# An antibody Fv against the strand and helix surface of a PqqD family protein

The surface covered by this binder consisted of a short β-strand, the loop leading into it, and parts of the neighbouring helices, with a mix of charged, polar and hydrophobic side chains. It belonged to a PqqD family protein from Eubacteriales. All structures and binding changes described here came from a computational model, and none was observed experimentally.

Target sequence: MKTKKGFLLRHLGDEAMVVAIGEASKSFNGMIRLNETGAFYWKELEQGATPEELVAKTLERYEGVDAETARRDVQAFLESIEVALESDGADH

Starting Fv: VH: QVQLVQSGAEVKKPGSSVKVSCKASGGTFRRYVYSWVRQAPGQGLEYLGYILLKDGDTNYNEKFKGRVTITADKSTSTAYMELSSLRSEDTAVYYCARGLLPSKNVVVIYDVWGQGTMVTVSS VL: DVVMTQSPLSLPVTLGQPASISCRSSQSLLDSDGDTDLNWFQQRPGQSPRRLIYKDIFRESGVPDRFSGSGSGTDFTLKISRVEAEDVGVYYCMQELGAPYTFGQGTKLEIK

Computed backbone of the complex, before any changes:
């Protein structure tokens, strides 16, 4: 999974915001506000990542998070930003 | 293109209530989250709550201690926010915003904003 | 299976007057996307059904604005604000929440 071209991450102090420009603004006209963990997931998705890779990186990065919680958090995050994700012909 | 049109400015006395409407036009109403935020003069944005139209679930900022109620009418594509027991510090511009489904790591998502409703609370 | 129950089953109406048709589902039709998976169809005499309303409240392209859908959860209504002679036929609600998709019994609208 990978973020669409034209969705740009910007940091405003401790918060991150994603805005759509150019062609991307035709499908989304607003801002996505992300906490630190959301910004971390976004940066991984900019390079391309699977849900499983995001879960693995969550468990590595944060103490005290179990695998079931990490999967739920990653899945909820990906659903929340679906508008900003490229369609992958192999995604199921 | 979707637009959010809010009801007009209101002047209220302390202890009373205000109900602000937010009508969506030009799109699907029920697939989204409708959030209410306010901005007091010279201040940043303050979250009041949201309603998830998918299942009707609401979420409220605890700061308001049950003074806020958010509802929606799917048949008119209109969201409502009611704030009761008004105080002078509730003087603000109140915005509705349409956004994507929130999650733990997506704090607030807004793609369309209403024009704002000035609510003035004065003796 | 989701059971759809319509009332009335026969609806004689005076030309130019409003008409209202009720539909009740045995369970909520609210889906995981926040849509209400309720359709209204019109079947004119001798014709195949045509969809009037989808997702509870949205009119299909070319459907007059005198038709409107409303309701939520399990209780739904199709309204015709001013009945015209061309509105004669049988009206069906249909749930699209899950297979098998199911219809109400139909409501026959007639001009008195």
């Amino acid at each position: 999974m990978k973020t669409k071209k034209g969705f740009l991450l910007r940091h405003l102090g401790d918060e991150a915001m994603v805005v759509a420009i150019g062609e991307a603004s035709k499908s989304f006209n607003g801002m996505i506000r992300l906490n630190e963990t959301g910004a971390f997931y976004w940066k991984e998705l900019e390079q391309g990542a699977t849900p499983e890779e995001l879960v693995a990186k969550t468990l590595e990065r944060y103490e005290g998070v179990d695998a079931e919680t990490a999967r739920r958090d990653v899945q909820a995050f990906l659903e929340s930003i679906e508008v900003a994700l490229e369609s992958d012909g192999a995604d199921h | 293109q979707v637009q959010l049109v809010q009801s007009g400015a209101e002047v209220k006395k302390p202890g009373s209530s205000v109900k602000v409407s937010c009508k969506a036009s030009g799109g699907t109403f029920r697939r989204y989250v409708y959030s209410w935020v306010r901005q007091a003069p010279g201040q940043g944005l303050e979250y009041l709550g949201y309603i998830l139209l998918k299942d009707g679930d609401t979420n409220y900022n605890e700061k308001f201690k049950g003074r806020v109620t958010i509802t929606a009418d799917k048949s008119t594509s209109t969201a409502y926010m009611e704030l009761s027991s008004l105080r002078s510090e509730d003087t603000a511009v109140y915005y509705c915003a349409r956004g994507l489904l929130p999650s733990k790591n997506v704090v607030v998502i807004y793609d369309v904003w209403g024009q704002g409703t000035m609510v003035t609370v004065s003796s | 299976d989701v059971v759809m129950t319509q009332s009335p089953l026969s609806l004689p109406v005076t030309l130019g007057q409003p008409a209202s048709i009720s539909c009740r589902s045995s369970q909520s039709l609210l889906d995981s996307d926040g849509d209400t998976d309720l359709n209204w169809f019109q079947q004119r005499p001798g014709q195949s059904p045509r969809r009037l309303i989808y997702k509870d409240i949205f009119r299909e392209s070319g459907v007059p604005d005198r038709f409107s859908g409303s309701g939520s959860g399990t209780d739904f209504t199709l309204k015709i604000s001013r009945v015209e002679a061309e509105d004669v036929g049988v009206y069906y609600c249909m749930q699209e929440l899950g297979a098998p998709y199911t219809f109400g019994q139909g409501t026959k609208l007639e001009i008195k």

HC and LC mark the binder's heavy and light chains, and numbering runs sequentially along each chain, without a standard antibody scheme. Each variant was built on, and compared with, the best design up to that point, called the working design.

## The middle of CDR-H3

The first change was HC V106E, which replaced a small hydrophobic residue in CDR-H3 with an acid. The starting Fv had no reliable placement on the target, so the valine had no assignable partners. The variant came out behind in the prediction and was dropped. Its own placement was also uncertain, leaving no contacts to explain the result.

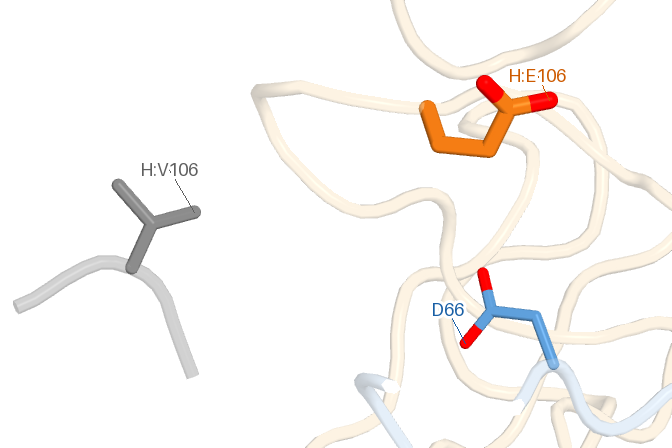
HC V106E near target Asp66, with the old binder laid onto the new pose, the old side chain in gray, the new one in orange and the target in blue. The close-ups each come from a single predicted structure, whose polar contacts are dashed; only those that persist from model to model count as bonds in the text.

HC N105I exchanged the neighbouring asparagine, whose partners were equally unknown, for a branched hydrocarbon. In the prediction it fell behind the starting design. Isoleucine gave up the amide's ability to form hydrogen bonds, but without a dependable complex there was no telling whether that mattered.

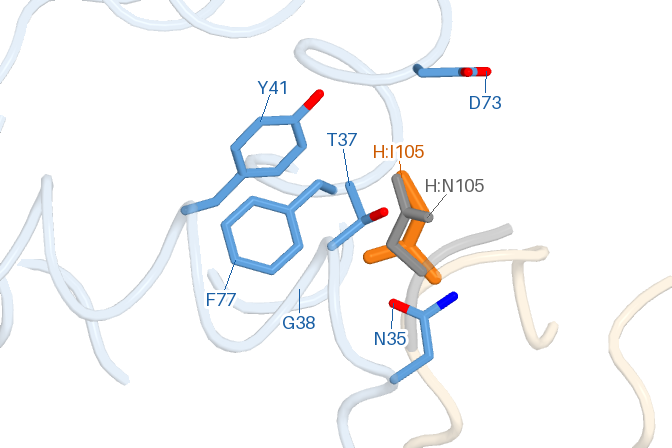
HC N105I with target Asn35, Thr37, Tyr41, Asp73 and Phe77.

HC N105W put a large aromatic ring in place of the same asparagine. This also came out behind in the prediction and was set aside. The model again failed to settle on a binding mode, so any claim of a clash would have been a guess.

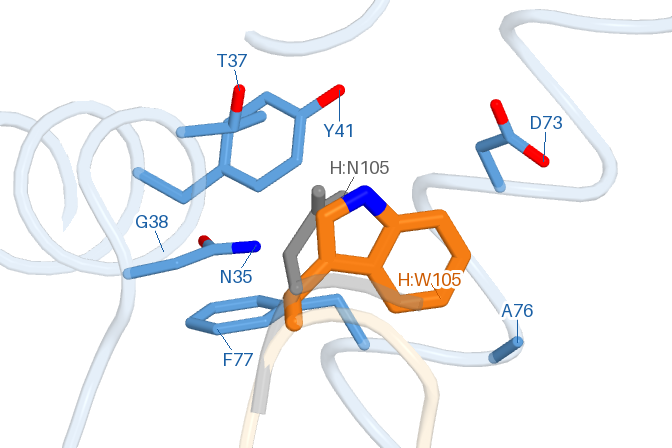
HC N105W with target Asn35, Thr37, Tyr41, Asp73, Ala76 and Phe77.

HC N105Q kept the amide and moved it outward by one methylene. The prediction put it behind the starting design, and its docking remained unresolved. A hydrophobic, an aromatic and a longer polar residue had now all fared worse than asparagine, which suggested that polarity alone did not account for the preference.

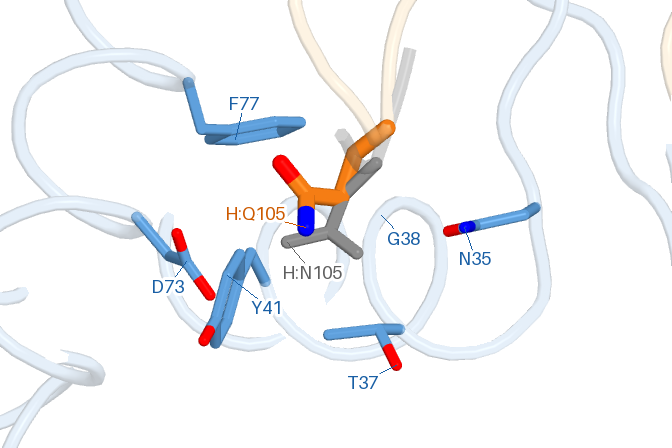
HC N105Q with target Asn35, Thr37, Gly38, Tyr41 and Asp73.

HC K104R + N105S + V106F changed three consecutive residues, none with established contacts, keeping the positive charge at the first, shortening the second and enlarging the third. The combination came out behind in the prediction, so the starting Fv remained the working design. No trustworthy complex emerged, and the effects of the individual changes could not be separated.

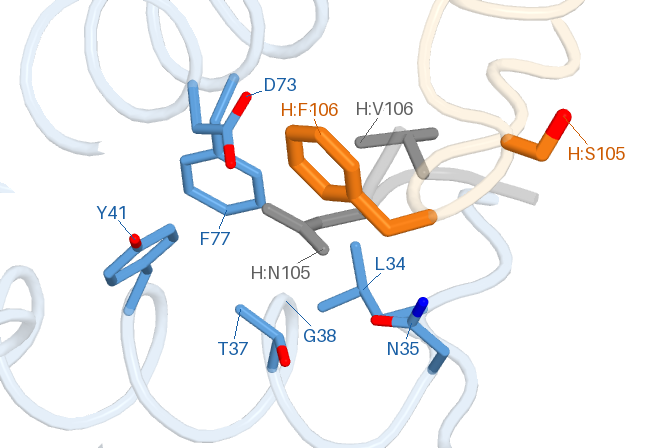
HC N105S + V106F with target Leu34, Asn35, Thr37, Tyr41 and Phe77.

## The flank and base of CDR-H3

HC V107D + Y110E + D111I introduced two acids further along the loop and replaced an existing acid with a hydrophobic residue. The old side chains again had no assignable partners. This variant came out far ahead in the prediction and became the working design.

The model now placed the Fv with confidence. HC Asp107 formed a main-chain hydrogen bond with the backbone of target Arg33, in the manner of paired β-strands. HC Glu110 lay against target Phe28 and hydrogen-bonded to the backbone of target Asn29, while HC Ile111 made no lasting contact. Together the changes may have helped CDR-H3 line up along the target's strand, although no single one could be credited.

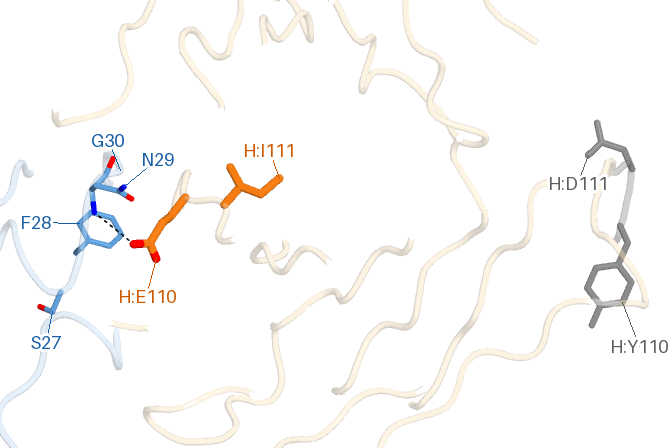
HC Y110E + D111I with target Ser27, Phe28, Asn29 and Gly30, with the old binder laid onto the new pose.

HC G99S added a small side chain at the start of CDR-H3, where the glycine had no persistent contact with the target. It came out ahead in the prediction and was kept. The serine did not engage the target either, so contacts did not explain the gain. One possibility was that serine, which allows fewer backbone conformations than glycine, steadied the loop.

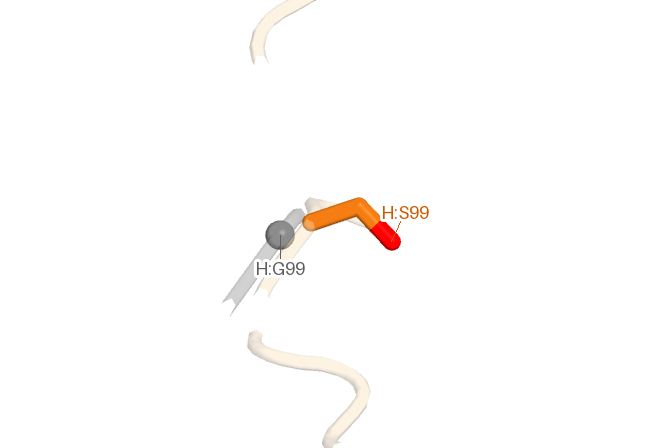
HC G99S, with no target residue near enough to be drawn.

## Around target Asn35 and Arg33

HC N105G removed a side chain whose surroundings were now defined. The asparagine had rested against target Asn35 and Thr37, hydrogen-bonding to Asn35 in addition to pairing with its backbone. The glycine variant finished behind in the prediction and was discarded.

Only the backbone pairing survived at that position. HC Lys104 also lost its hydrogen bond to target Asn35 and its packing against target Asp73, and HC Arg31 lost its hydrogen bond to target Ser80. New contacts elsewhere, including a salt bridge from HC Lys54 to target Glu79, apparently did not compensate. The asparagine probably helped seat this stretch of the loop.

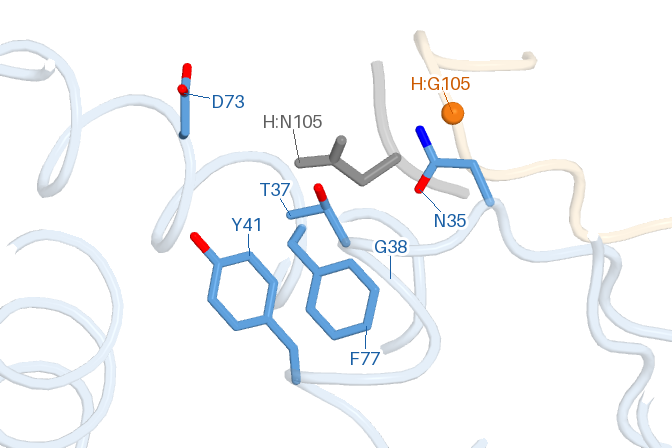
HC N105G with target Asn35, Thr37, Gly38 and Asp73.

The next variant combined HC K104Y + HC D107S + LC F58L. The lysine had formed a salt bridge with target Asp73 and a backbone hydrogen bond to target Asn35, the aspartate had paired with the backbone of target Arg33, and the phenylalanine in CDR-L2 had no stable partner. The prediction placed this variant far behind, and none of it was kept.

The backbone bonds persisted, but HC Tyr104 no longer engaged target Asp73, and HC Val108 lost contact with target Ser80. LC Leu58 merely grazed target Arg33. Losing the charge pair with Asp73 was a plausible cause, though the other two changes may have contributed.

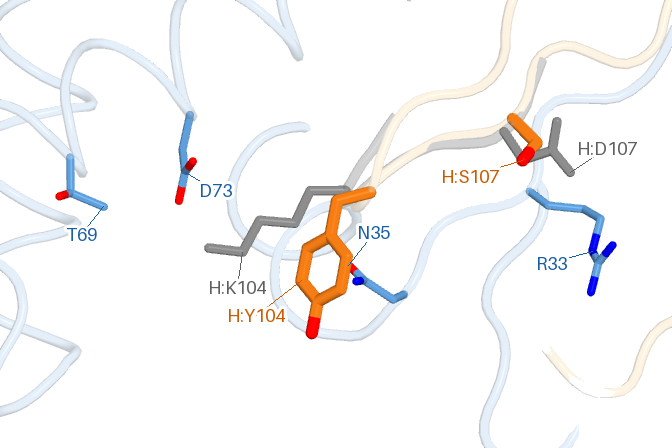
HC K104Y + D107S with target Arg33, Asn35, Thr69 and Asp73.

LC D35E lengthened a CDR-L1 acid that already formed a salt bridge with target Arg33. The longer version came out ahead in the prediction and was carried forward. Glutamate made the same salt bridge, so no new interaction accounted for the difference. Its extra reach and flexibility may have let the carboxylate meet the arginine at a better angle.

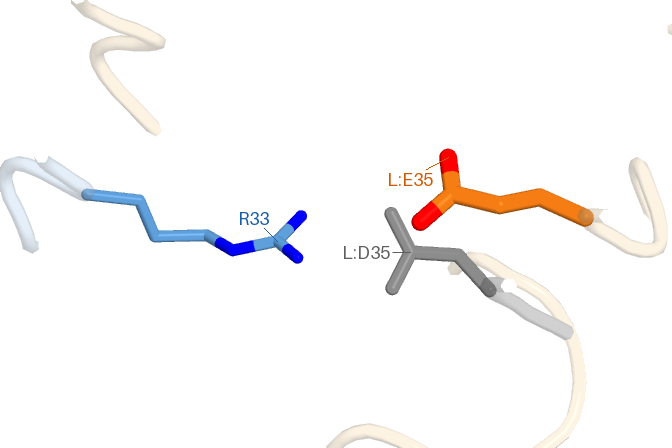
LC D35E with target Arg33.

HC R30K + R31T + D107I altered CDR-H1 and CDR-H3 together. HC Arg30 had formed a salt bridge with target Glu79, and HC Arg31 had hydrogen-bonded to target Ser80. By this stage HC Asp107 had a salt bridge with target Arg33 as well as its backbone bond. The variant trailed the working design in the prediction and was dropped.

HC Lys30 and Thr31 only brushed target Glu82 and Glu79, respectively. HC Ile107 retained the backbone bond and leaned on target Arg33, but could not pair with its charge. The likely cost was the loss of polar interactions on both the helix and the strand, in unknown proportions.

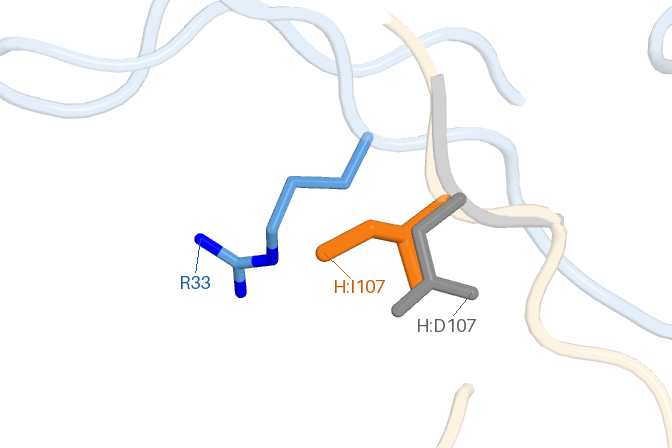
HC D107I with target Arg33.

## Around target Phe28 and Met31

HC E110M replaced an acid with an uncharged side chain of similar length. The glutamate had contacted target Phe28 and Gly30 and hydrogen-bonded to the backbone of target Asn29. Methionine came out behind in the prediction, so glutamate stayed.

HC Met110 still lay against Phe28, but the Gly30 contact and the hydrogen bond were gone. LC Ser61 also lost its bond to the Asn29 backbone, while LC Tyr54 gained contact with target Met31. This single change suggested that the target's loop favored a good hydrogen-bond acceptor here over hydrophobic contact alone.

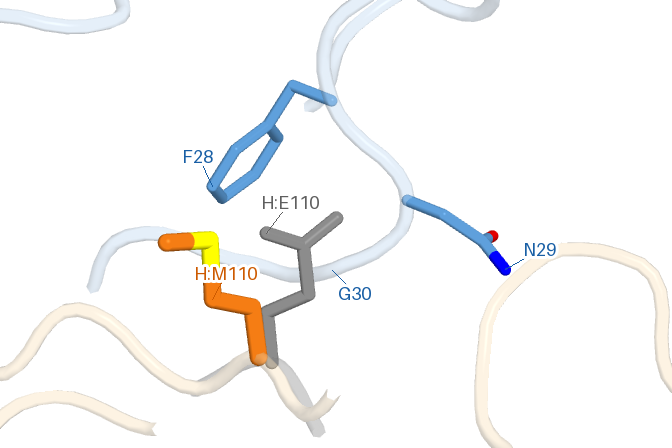
HC E110M with target Phe28, Asn29 and Gly30.

LC F58I swapped the CDR-L2 phenylalanine, still without a regular target partner, for a smaller β-branched residue. It moved ahead in the prediction and joined the working design. The isoleucine packed against target Arg33, possibly fitting alongside the arginine more easily than the ring had.

The gain came even though HC Asp107 lost its salt bridge with Arg33 and LC Glu35 ended up near the like-charged target Glu15. That particular salt bridge therefore appeared dispensable in this setting.

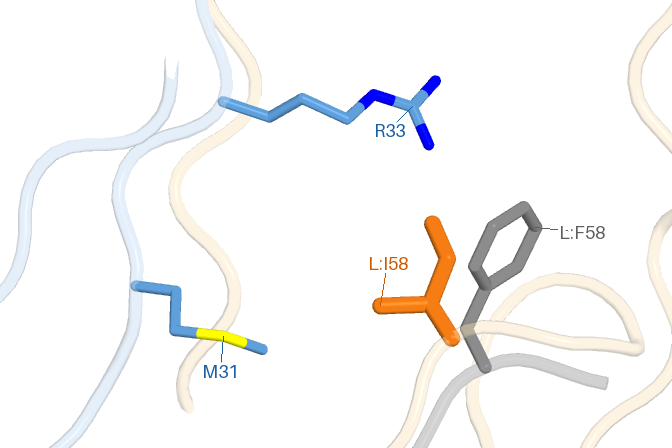
LC F58I with target Met31 and Arg33.

## The helix rim and the adjoining strand

HC R31A + HC L100Y + LC R59S removed two arginines and added an aromatic ring. HC Arg31 had lain against target Glu79 and Ser80, hydrogen-bonding to the latter. HC Leu100 had only skimmed target Ser80, as LC Arg59 had target Met31. The set came out ahead in the prediction, and all three changes were adopted.

HC Tyr100 now packed against target Phe28, whereas HC Ala31 and LC Ser59 made only marginal contacts. The salt bridge from HC Asp107 to target Arg33 returned, while HC Ile109 lost contact with that arginine and HC Gln1 lost a backbone bond to target Lys26. The new aromatic contact was an attractive explanation, but the restored salt bridge or the reduced positive charge could also have helped.

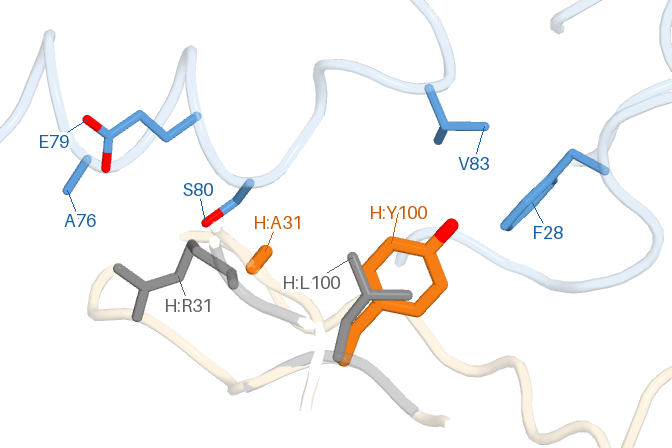
HC R31A + L100Y with target Phe28, Ala76, Glu79, Ser80 and Val83.

HC L101H put a polar ring in place of a leucine that had only glancing contact with target Ser80. The two designs came out about level in the prediction, and leucine was retained. Histidine made no sustained contact, consistent with a position that contributed little to the interface.

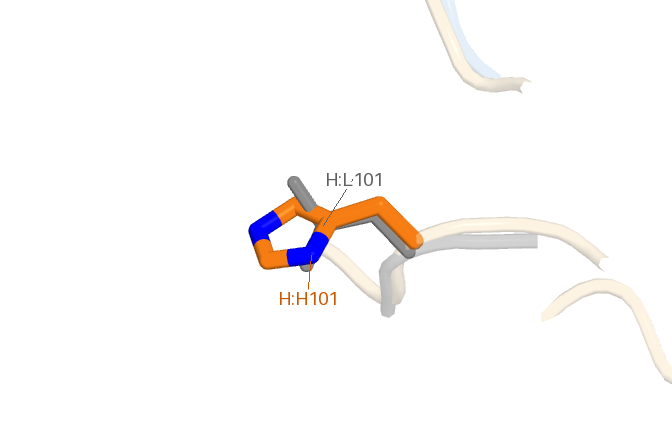
HC L101H, with no target residue close enough to be shown.

HC K54Y + D107W + I109M introduced two aromatic residues and a methionine. HC Lys54 in CDR-H2 had lightly touched target Glu79, HC Asp107 had its backbone bond and salt bridge with target Arg33, and HC Ile109 had both packed against target Met31 and paired with its backbone. This variant landed far behind in the prediction and was rejected.

The backbone pairing held, and HC Trp107 and Met109 both rested against Arg33, but the salt bridge was gone and HC Tyr54 found no steady partner. Packing was also lost between LC Ile58 and target Arg33, HC Glu110 and target Gly30, and HC Phe29 and target Val83. Crowding around the arginine may have disturbed the wider fit, although no one change could be blamed.

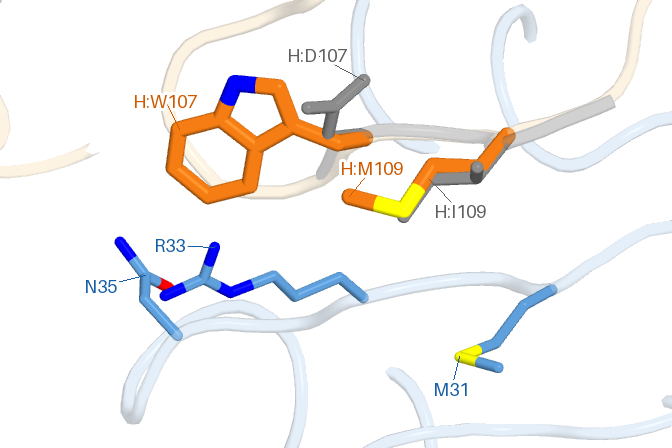
HC D107W + I109M with target Met31, Arg33 and Asn35.

## The interface as a whole

The best design carried HC R31A + G99S + L100Y + V107D + Y110E + D111I and LC D35E + F58I + R59S. It came out far ahead of the starting Fv in the prediction, with a confidently modelled interface.

Final Fv: VH: QVQLVQSGAEVKKPGSSVKVSCKASGGTFRAYVYSWVRQAPGQGLEYLGYILLKDGDTNYNEKFKGRVTITADKSTSTAYMELSSLRSEDTAVYYCARSYLPSKNVDVIEIVWGQGTMVTVSS VL: DVVMTQSPLSLPVTLGQPASISCRSSQSLLDSDGETDLNWFQQRPGQSPRRLIYKDIISESGVPDRFSGSGSGTDFTLKISRVEAEDVGVYYCMQELGAPYTFGQGTKLEIK

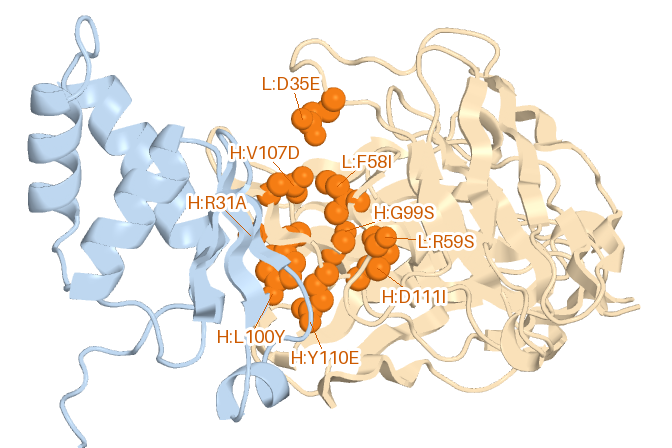
The whole final complex, with the target in pale blue, the binder in pale orange and the side chains that differ from the start as orange spheres.

The predictions favored a CDR-H3 running along the target's strand, with the backbones of HC Asn105, Asp107 and Ile109 paired to target Asn35, Arg33 and Met31. The intervening residues supplied hydrophobic contact, HC Val106 with target Leu34 and Phe77, and HC Val108 with target Phe28 and Ile32. At one end, the favored arrangement had asparagine at HC 105 and a positive side chain at HC 104 facing target Asp73. At the other, it had a hydrogen-bonding glutamate at HC 110 and, on less direct evidence, an aromatic residue at HC 100 against target Phe28.

Around target Arg33, the predictions preferred glutamate to aspartate at LC 35 and isoleucine to phenylalanine at LC 58. Every variant that replaced HC Asp107 fell behind, though always with other changes present. On the helix, HC Phe29 covered target Glu82 and Val83 and HC Arg30 paired with target Glu79, while away from the target serine was favored over glycine at HC 99.

The predictions argued against replacing HC Asn105 or making HC 110 hydrophobic and, more tentatively, against removing the charge at HC 104 or crowding target Arg33 with bulky residues. Backbone pairing survived in several variants that fell behind, so better predicted binding appeared to need well-matched side chains along the strand as well.